Mutating a minibinder against the ketoreductase domain of 6-methylsalicylic acid synthase

The target was the ketoreductase (KR) domain of 6-methylsalicylic acid synthase from Aspergillus terreus.

Target sequence: STYLITGGLGALGLEVAQFLVEKGARRLILVSRRALPPRREWADILADASSSLAPALETIQALEAQGATVHTLAVDISSPDAAPQLAVAIDSLSLPPVRGVVHAAGVLDSQLVLSATSDSVERVLAPKITGALVLGTVFPPKALDFFMLFSSCGQLLGFPGQASYASGNAFLDAFATSRRHQGDNAVAVQWTSWR

Starting binder sequence: GNNGYNLGPYVFDFKGFEIYAPFFEDEDGEVYALIVLVKRDDDGNLEDVYVKLFKLDDEDEDEFEDKAYEYADEAIEKYLEERR

Here is the predicted structure of the unmutated complex.
Amino acid sequence: STYLITGGLGALGLEVAQFLVEKGARRLILVSRRALPPRREWADILADASSSLAPALETIQALEAQGATVHTLAVDISSPDAAPQLAVAIDSLSLPPVRGVVHAAGVLDSQLVLSATSDSVERVLAPKITGALVLGTVFPPKALDFFMLFSSCGQLLGFPGQASYASGNAFLDAFATSRRHQGDNAVAVQWTSWR
Amino acid sequence: GNNGYNLGPYVFDFKGFEIYAPFFEDEDGEVYALIVLVKRDDDGNLEDVYVKLFKLDDEDEDEFEDKAYEYADEAIEKYLEERR
């Protein structure tokens, strides 16, 4: 089986990747908005101690040393039209079916919150919500052995109205509950509970 | 079921939209409903996603399902206005 992680080049996504390989996963798809540089450039990047890419590249190499095959896809899943783009990209890899999905993409960081107006809780939340719905479209009910959705916490506590992080958590719970009603093993998790 | 902090997610189809309507309580004890409208094309692909947050003055959980439909109706009116 193949396992897909959104936010796969971020700190949480990389930790999830390590966990899955420790539990026996051998084929991973890491989805992020930006492409990694070509592998021929990795040695130079890793030689630069200040590179922000070094943790992701080091983790991927370590996973490969453990016998995993790691693929990366550059797709922004926060757009409604991303579902067909992601489906085509996955199909082009010619891998065994994706049987597990982890949504670890953090859509509500401090910079997004600071740029929001009082009316824009909806605009800040919409990309995060859309990402979950895109994944639910690409992977319909009963396609997955598990569907894990991580919410961010703490990043929204300075947002006016105090409702913003609770809103995101409430949606992910509702989405997971709907998928469970349809027969999936779906769960929403705050990432601080992961540890 | 009623889970306390998360006060009951309602998920339903209404007026051509798939709707998620979780009710929840914030840190200050205020109760909200988040209305998520999901519009899909004939192939089931996402066409649009619209999000609206409603604050409740009345915290009677027995009325939340009716309020979910009322808020969904209001969100749909706003959606259609904005997407005209």

All structures and binding effects here were computed, not measured, and would need confirming by experiment.

V11Y+N45I in the binder: probably a wash for predicted binding. On the first strand, V11 had only grazed the target's A174 and S178, whereas tyrosine reached S178 and hydrogen-bonded to H181. In a binder loop, I45 met the target's P84. These added contacts brought no evident net benefit, and the starting design remained the baseline.

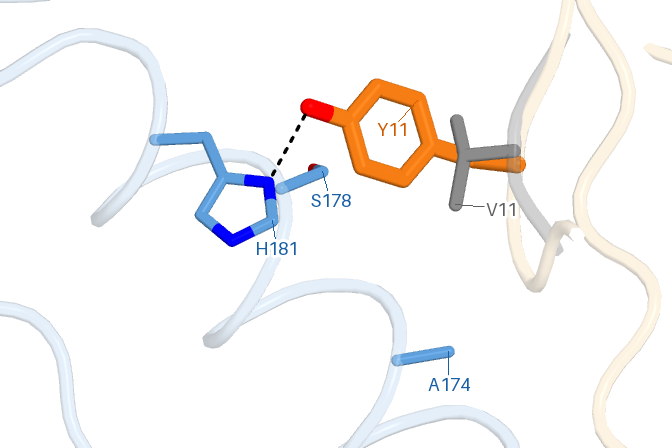
V11Y, with the old side chain in gray, the new one in orange, and target residues A174, S178 and H181 in blue. In every panel, a dashed line is a polar contact in that particular model; the text follows the consensus of the predictions, so the two can differ.

The G4P+Y20W mutant seemed, by prediction, to bind more strongly than the baseline. Loop position 4 had no lasting target contact before or after. On the second strand, tryptophan kept tyrosine's contacts with the target's L133, F171, A174 and F175 and extended to S178. Its larger ring plausibly covered this hydrophobic patch better, although this mutant alone could not apportion the credit. Both mutations were carried forward.

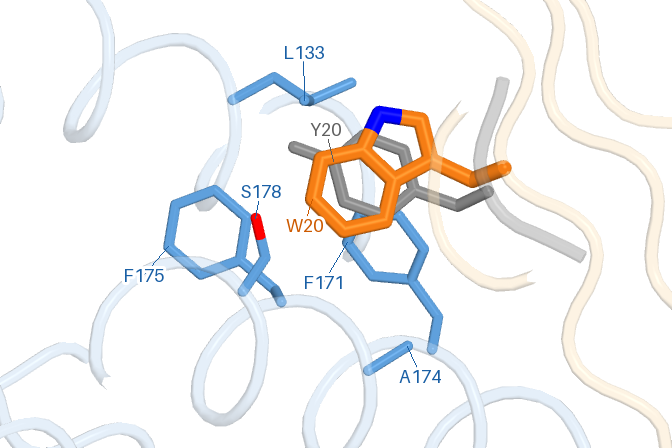
Y20W with target residues L133, F171, A174, F175 and S178.

P22V, applied to this new baseline, yielded a slightly tighter predicted binder and was kept. Proline had rested on the target's A170, while valine touched A174 as well. Valine also suits a β-strand better than proline, which lacks a backbone NH, so the gain may have reflected a more regular second strand along with better packing.

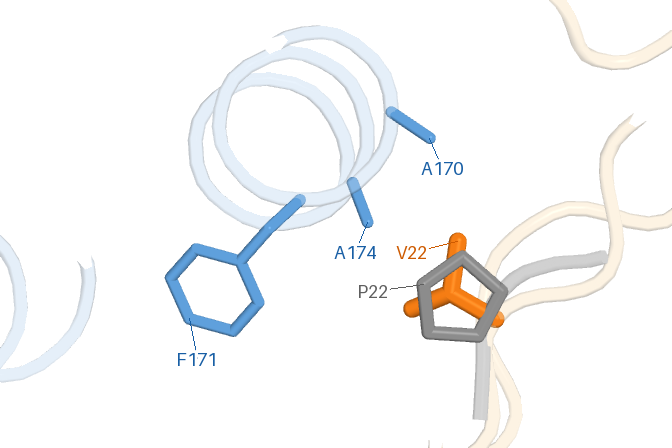
P22V beside target residues A170, F171 and A174.

L53W versus the baseline: the mutant was predicted to bind more weakly. On the fourth strand, tryptophan preserved the backbone hydrogen bond to the target's E122 but traded leucine's packing there for contacts with L125, F159, A163 and S167. The binder's L34 lost its contact with target S167, so the bulky ring may have crowded a neighbor.

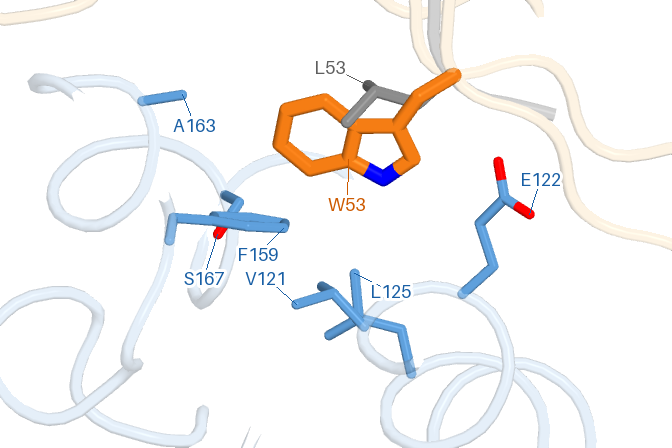
L53W among target residues E122, L125, F159, A163 and S167.

The W20M+V22Y mutant was compared with the baseline, and its computed binding was judged far worse. Of the target patch that tryptophan had covered, methionine touched only L133. The binder's Y22 lay against the target's F171 and A174 and left A170. An aromatic ring at position 22 apparently could not replace one at 20, though either mutation could have done harm.

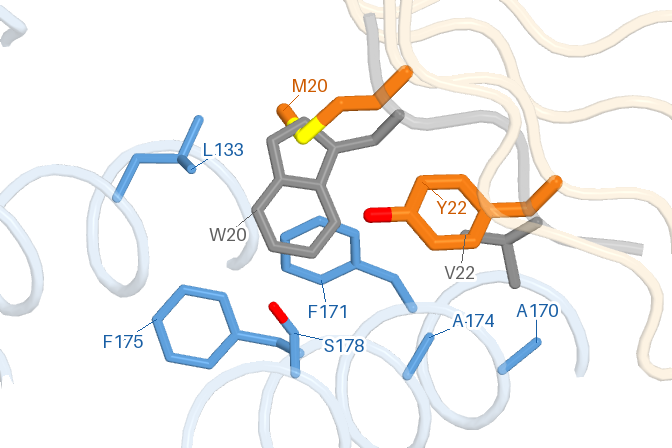
W20M+V22Y with target residues L133, A170, F171, A174 and F175.

L34Y+N45S: a probable large impairment in modelled binding. On the third strand, leucine had lain against the target's S167 and F171. Tyrosine hydrogen-bonded to S167 and touched L125 and A170, but gave up F171. Binder position 45 lost only glancing contacts. Forcing a larger, more polar side chain into a snug site was a plausible cause, but L34Y was never tested alone.

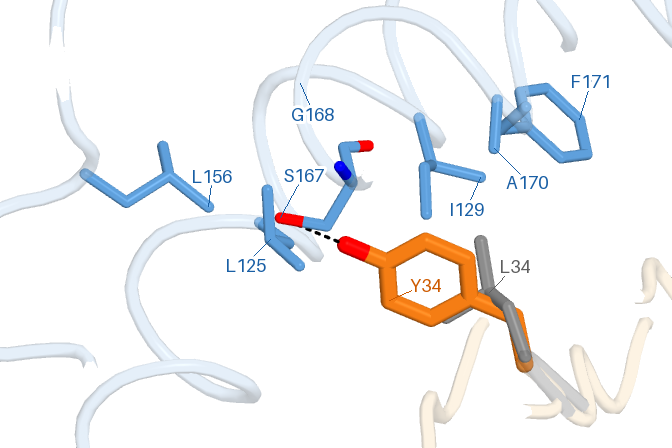
L34Y among target residues L125, S167, A170 and F171.

It appeared from the prediction that W20Y+V51K bound less strongly than the baseline. Tyrosine no longer reached the target's A174 or S178. On the fourth strand, lysine formed a salt bridge with the target's E122 but lost valine's contacts with L125 and A126, and the backbone hydrogen bond from binder L53 to target E122 disappeared. The new charge pair seemingly did not repay these losses.

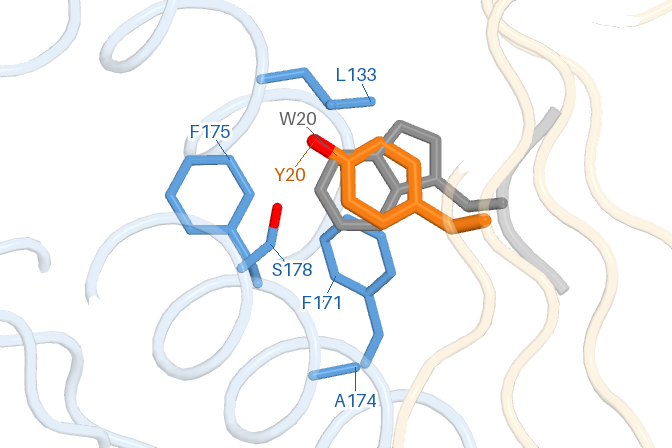
W20Y beside target residues L133, F171, A174, F175 and S178.

D26N+K52N, applied to the baseline, gave a looser predicted binder. Asparagine at 26 settled closer to the target's Q162. However, the binder's K52 had formed salt bridges with the target's D119 and E122, and neutral N52 merely brushed E122. Losing a positive charge beside these acidic residues was the likelier explanation, though the mutations were not separated.

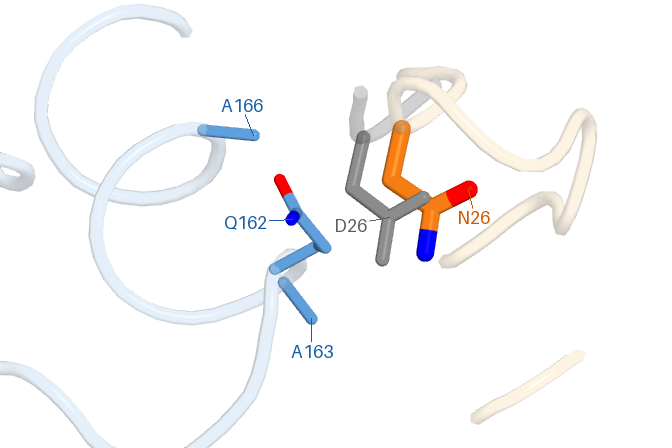
D26N near target residues Q162, A163 and A166.

N6Q+F24V versus the baseline: the mutant was expected to bind slightly tighter. Neither residue at loop position 6 held a steady target contact, and valine at 24 touched the target's A166, S167 and A170 just as phenylalanine had. Nearby, binder P9 exchanged target A174 for H181, and binder Y10 gained target A174 and T177. That loop adjustment may have helped, but the cause was unclear. Both mutations joined the baseline.

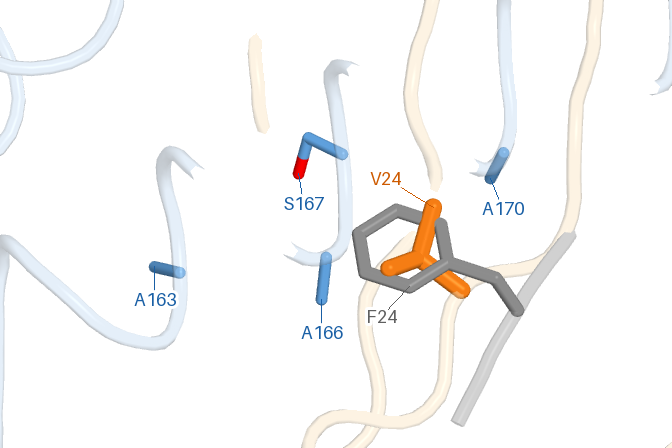
F24V with target residues A163, A166, S167 and A170.

When Y32V+L46M was weighed against the updated baseline, its predicted binding was much worse. Valine at 32 still touched the target's A163, and methionine at 46 still touched the target's P80, L133 and V134. These unchanged partners did not explain the loss, and neither mutation could be singled out.

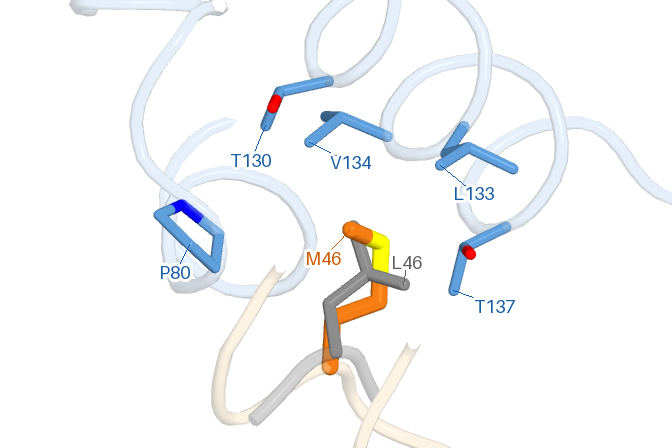
L46M beside target residues P80, L133 and V134.

V49N: a probable large setback for predicted binding. This fourth-strand valine had rested on the target's L133. Asparagine retained that contact and added a hydrogen bond to the target's T130. Burying an amide means stripping water from it, and the new bond probably did not cover that cost beside a hydrophobic leucine.

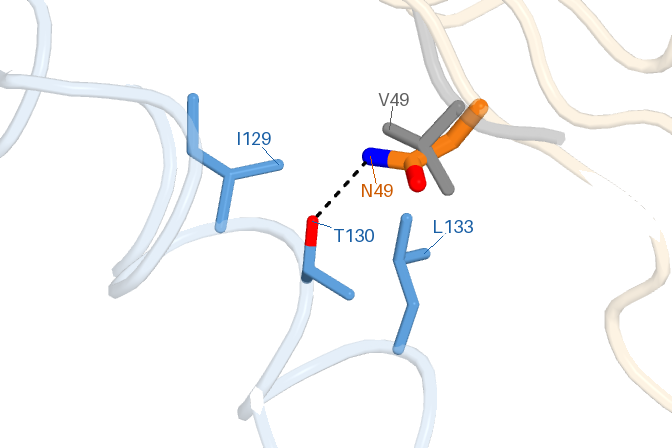
V49N with target residues I129, T130 and L133.

In the model, L46Y+E47L seemed to bind far less strongly than the baseline. Tyrosine at loop position 46 kept the target's P80, L133 and V134 as partners and added hydrogen bonds to T137 and the L133 backbone. Binder position 47 only skimmed target P80 either way. The contacts gave no clear cause, though this and the earlier methionine mutant were both consistent with a preference for leucine's shape.

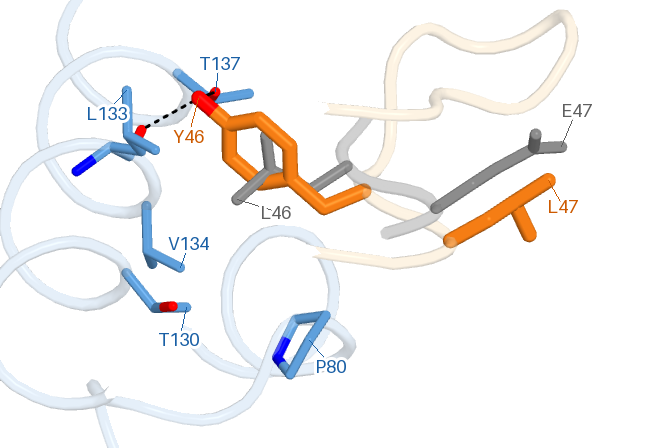
L46Y+E47L near target residues P80, L133, V134 and T137.

G44L yielded a binder predicted to be about equivalent to the baseline, and it was not kept. Glycine and leucine alike made only marginal contact with the target's T137. A hydrophobic side chain in this loop presumably had little surface to bury itself against.

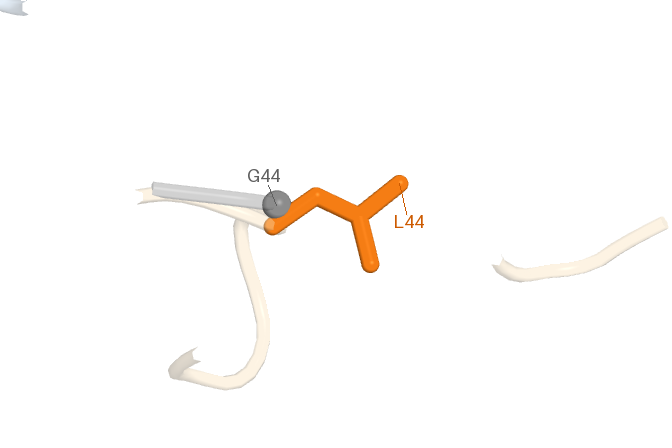
G44L, with no target residue close enough to be drawn.

W20Y alone versus the baseline: the mutant was computed to bind much more weakly. Tyrosine held on to the target's F171, A174 and F175 but lost L133 and S178. Because the binder's P4 stayed in place, this reversal isolated position 20 and supported the inference that tryptophan's breadth had driven the earlier gain.

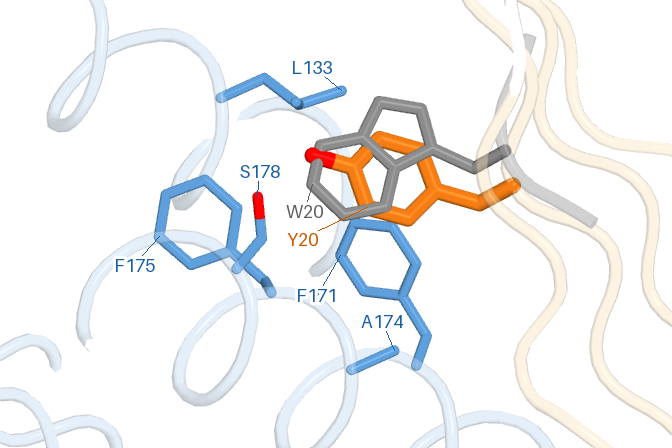
W20Y among target residues L133, F171, A174, F175 and S178.

The W20M+E25W mutant was set against the baseline, and its modelled binding was judged far worse. Methionine touched only the target's F171 and A174. The binder's E25 had grazed target A166, while W25 found no steady partner. A tryptophan elsewhere on the strand apparently offered no substitute for the one over the hydrophobic patch.

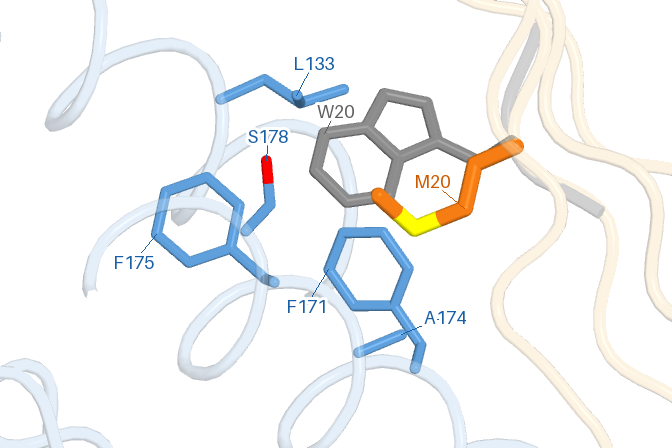
W20M with target residues L133, F171, A174, F175 and S178.

W20M+L53H: probably a large loss of predicted affinity. Histidine kept leucine's contact with the target's V121 and the backbone hydrogen bond to E122, and it added a hydrogen bond to S167. Methionine was left with only the target's F171. That shrunken coverage matched the other W20M mutants and could have accounted for the loss, leaving histidine's own effect unknown.

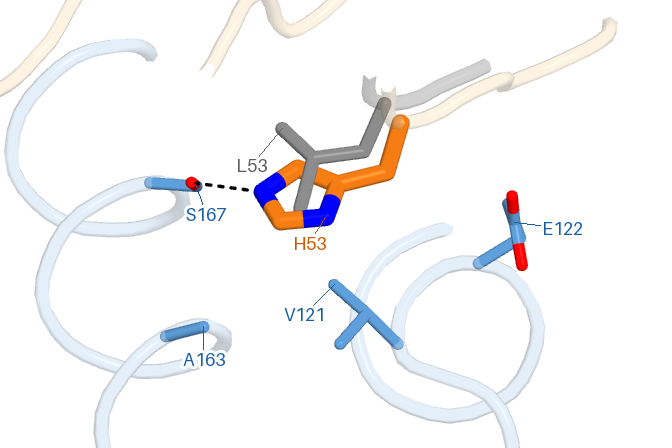
L53H beside target residues V121, E122, A163 and S167.

V51K on its own seemed, by computation, to bind slightly less strongly than the baseline. Lysine paired with the target's E122, hydrogen-bonded to T130 and still touched L125 and I129, though not A126. Meanwhile, target E122 lost both its salt bridge with binder K52 and its backbone hydrogen bond with binder L53. The new lysine appeared to compete for a partner that was already engaged.

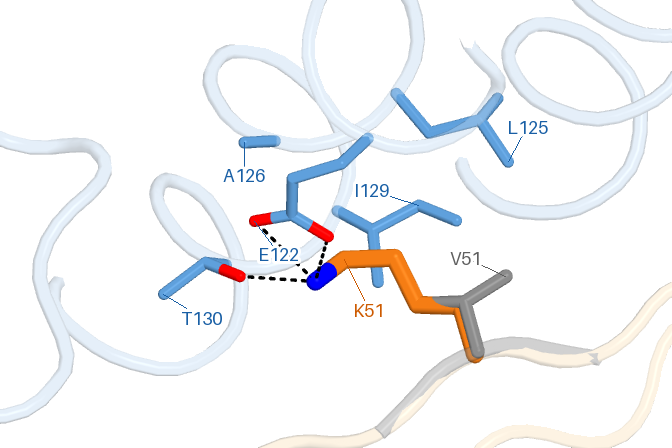
V51K among target residues E122, L125, A126, I129 and T130.

W20Y+E47V, applied to the baseline, produced a looser predicted binder. Tyrosine again missed the target's L133 and S178, the likely source of the loss, while binder position 47 stayed at the fringe of target P80. The drop was smaller than with W20Y alone, for reasons the contacts did not make clear.

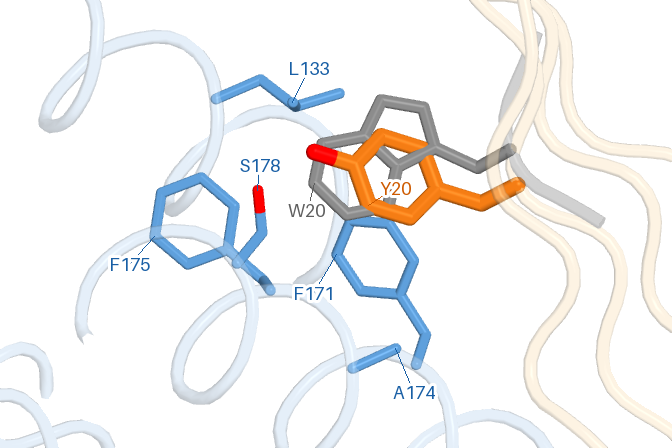
W20Y near target residues L133, F171, A174, F175 and S178.

The best design overall carried G4P+N6Q+Y20W+P22V+F24V. It was predicted to bind far better than the starting design, and its interface was modelled with confidence.

Final binder sequence: GNNPYQLGPYVFDFKGFEIWAVFVEDEDGEVYALIVLVKRDDDGNLEDVYVKLFKLDDEDEDEFEDKAYEYADEAIEKYLEERR

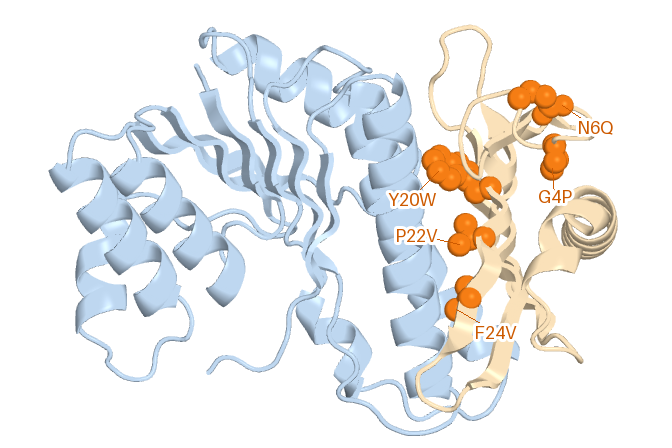
The whole final complex, with the target in pale blue, the binder in pale orange, and side chains that differ from the start as orange spheres.

The predictions favored a largely hydrophobic β-sheet face laid across the target's helices. The clearest preference was for tryptophan at binder position 20, spanning the target's L133, F171, A174, F175 and S178. Compact valines at binder positions 22 and 24 suited the target's small A166, S167, A170 and A174, although F24V was only tested with N6Q. The favored binder also kept aliphatic side chains at L34, L46, V49, V51 and L53, and kept Y32 over target A163. The evidence for positions 32, 34 and 46 came only from paired mutations. Beside the target's acidic D119 and E122, the predictions leaned toward retaining the binder's positive K52 and the backbone hydrogen bond of its L53.

The predictions disfavored shrinking binder position 20 to tyrosine or methionine, enlarging 53 to tryptophan, and placing asparagine at 49 or, more mildly, lysine at 51. Extra bulk at the periphery, at binder positions 11, 44 and 45, brought no evident gain. Mutants that added hydrogen bonds or salt bridges at hydrophobic positions repeatedly fared worse, so the predictions favored nonpolar side chains sized to fit the surface beneath them.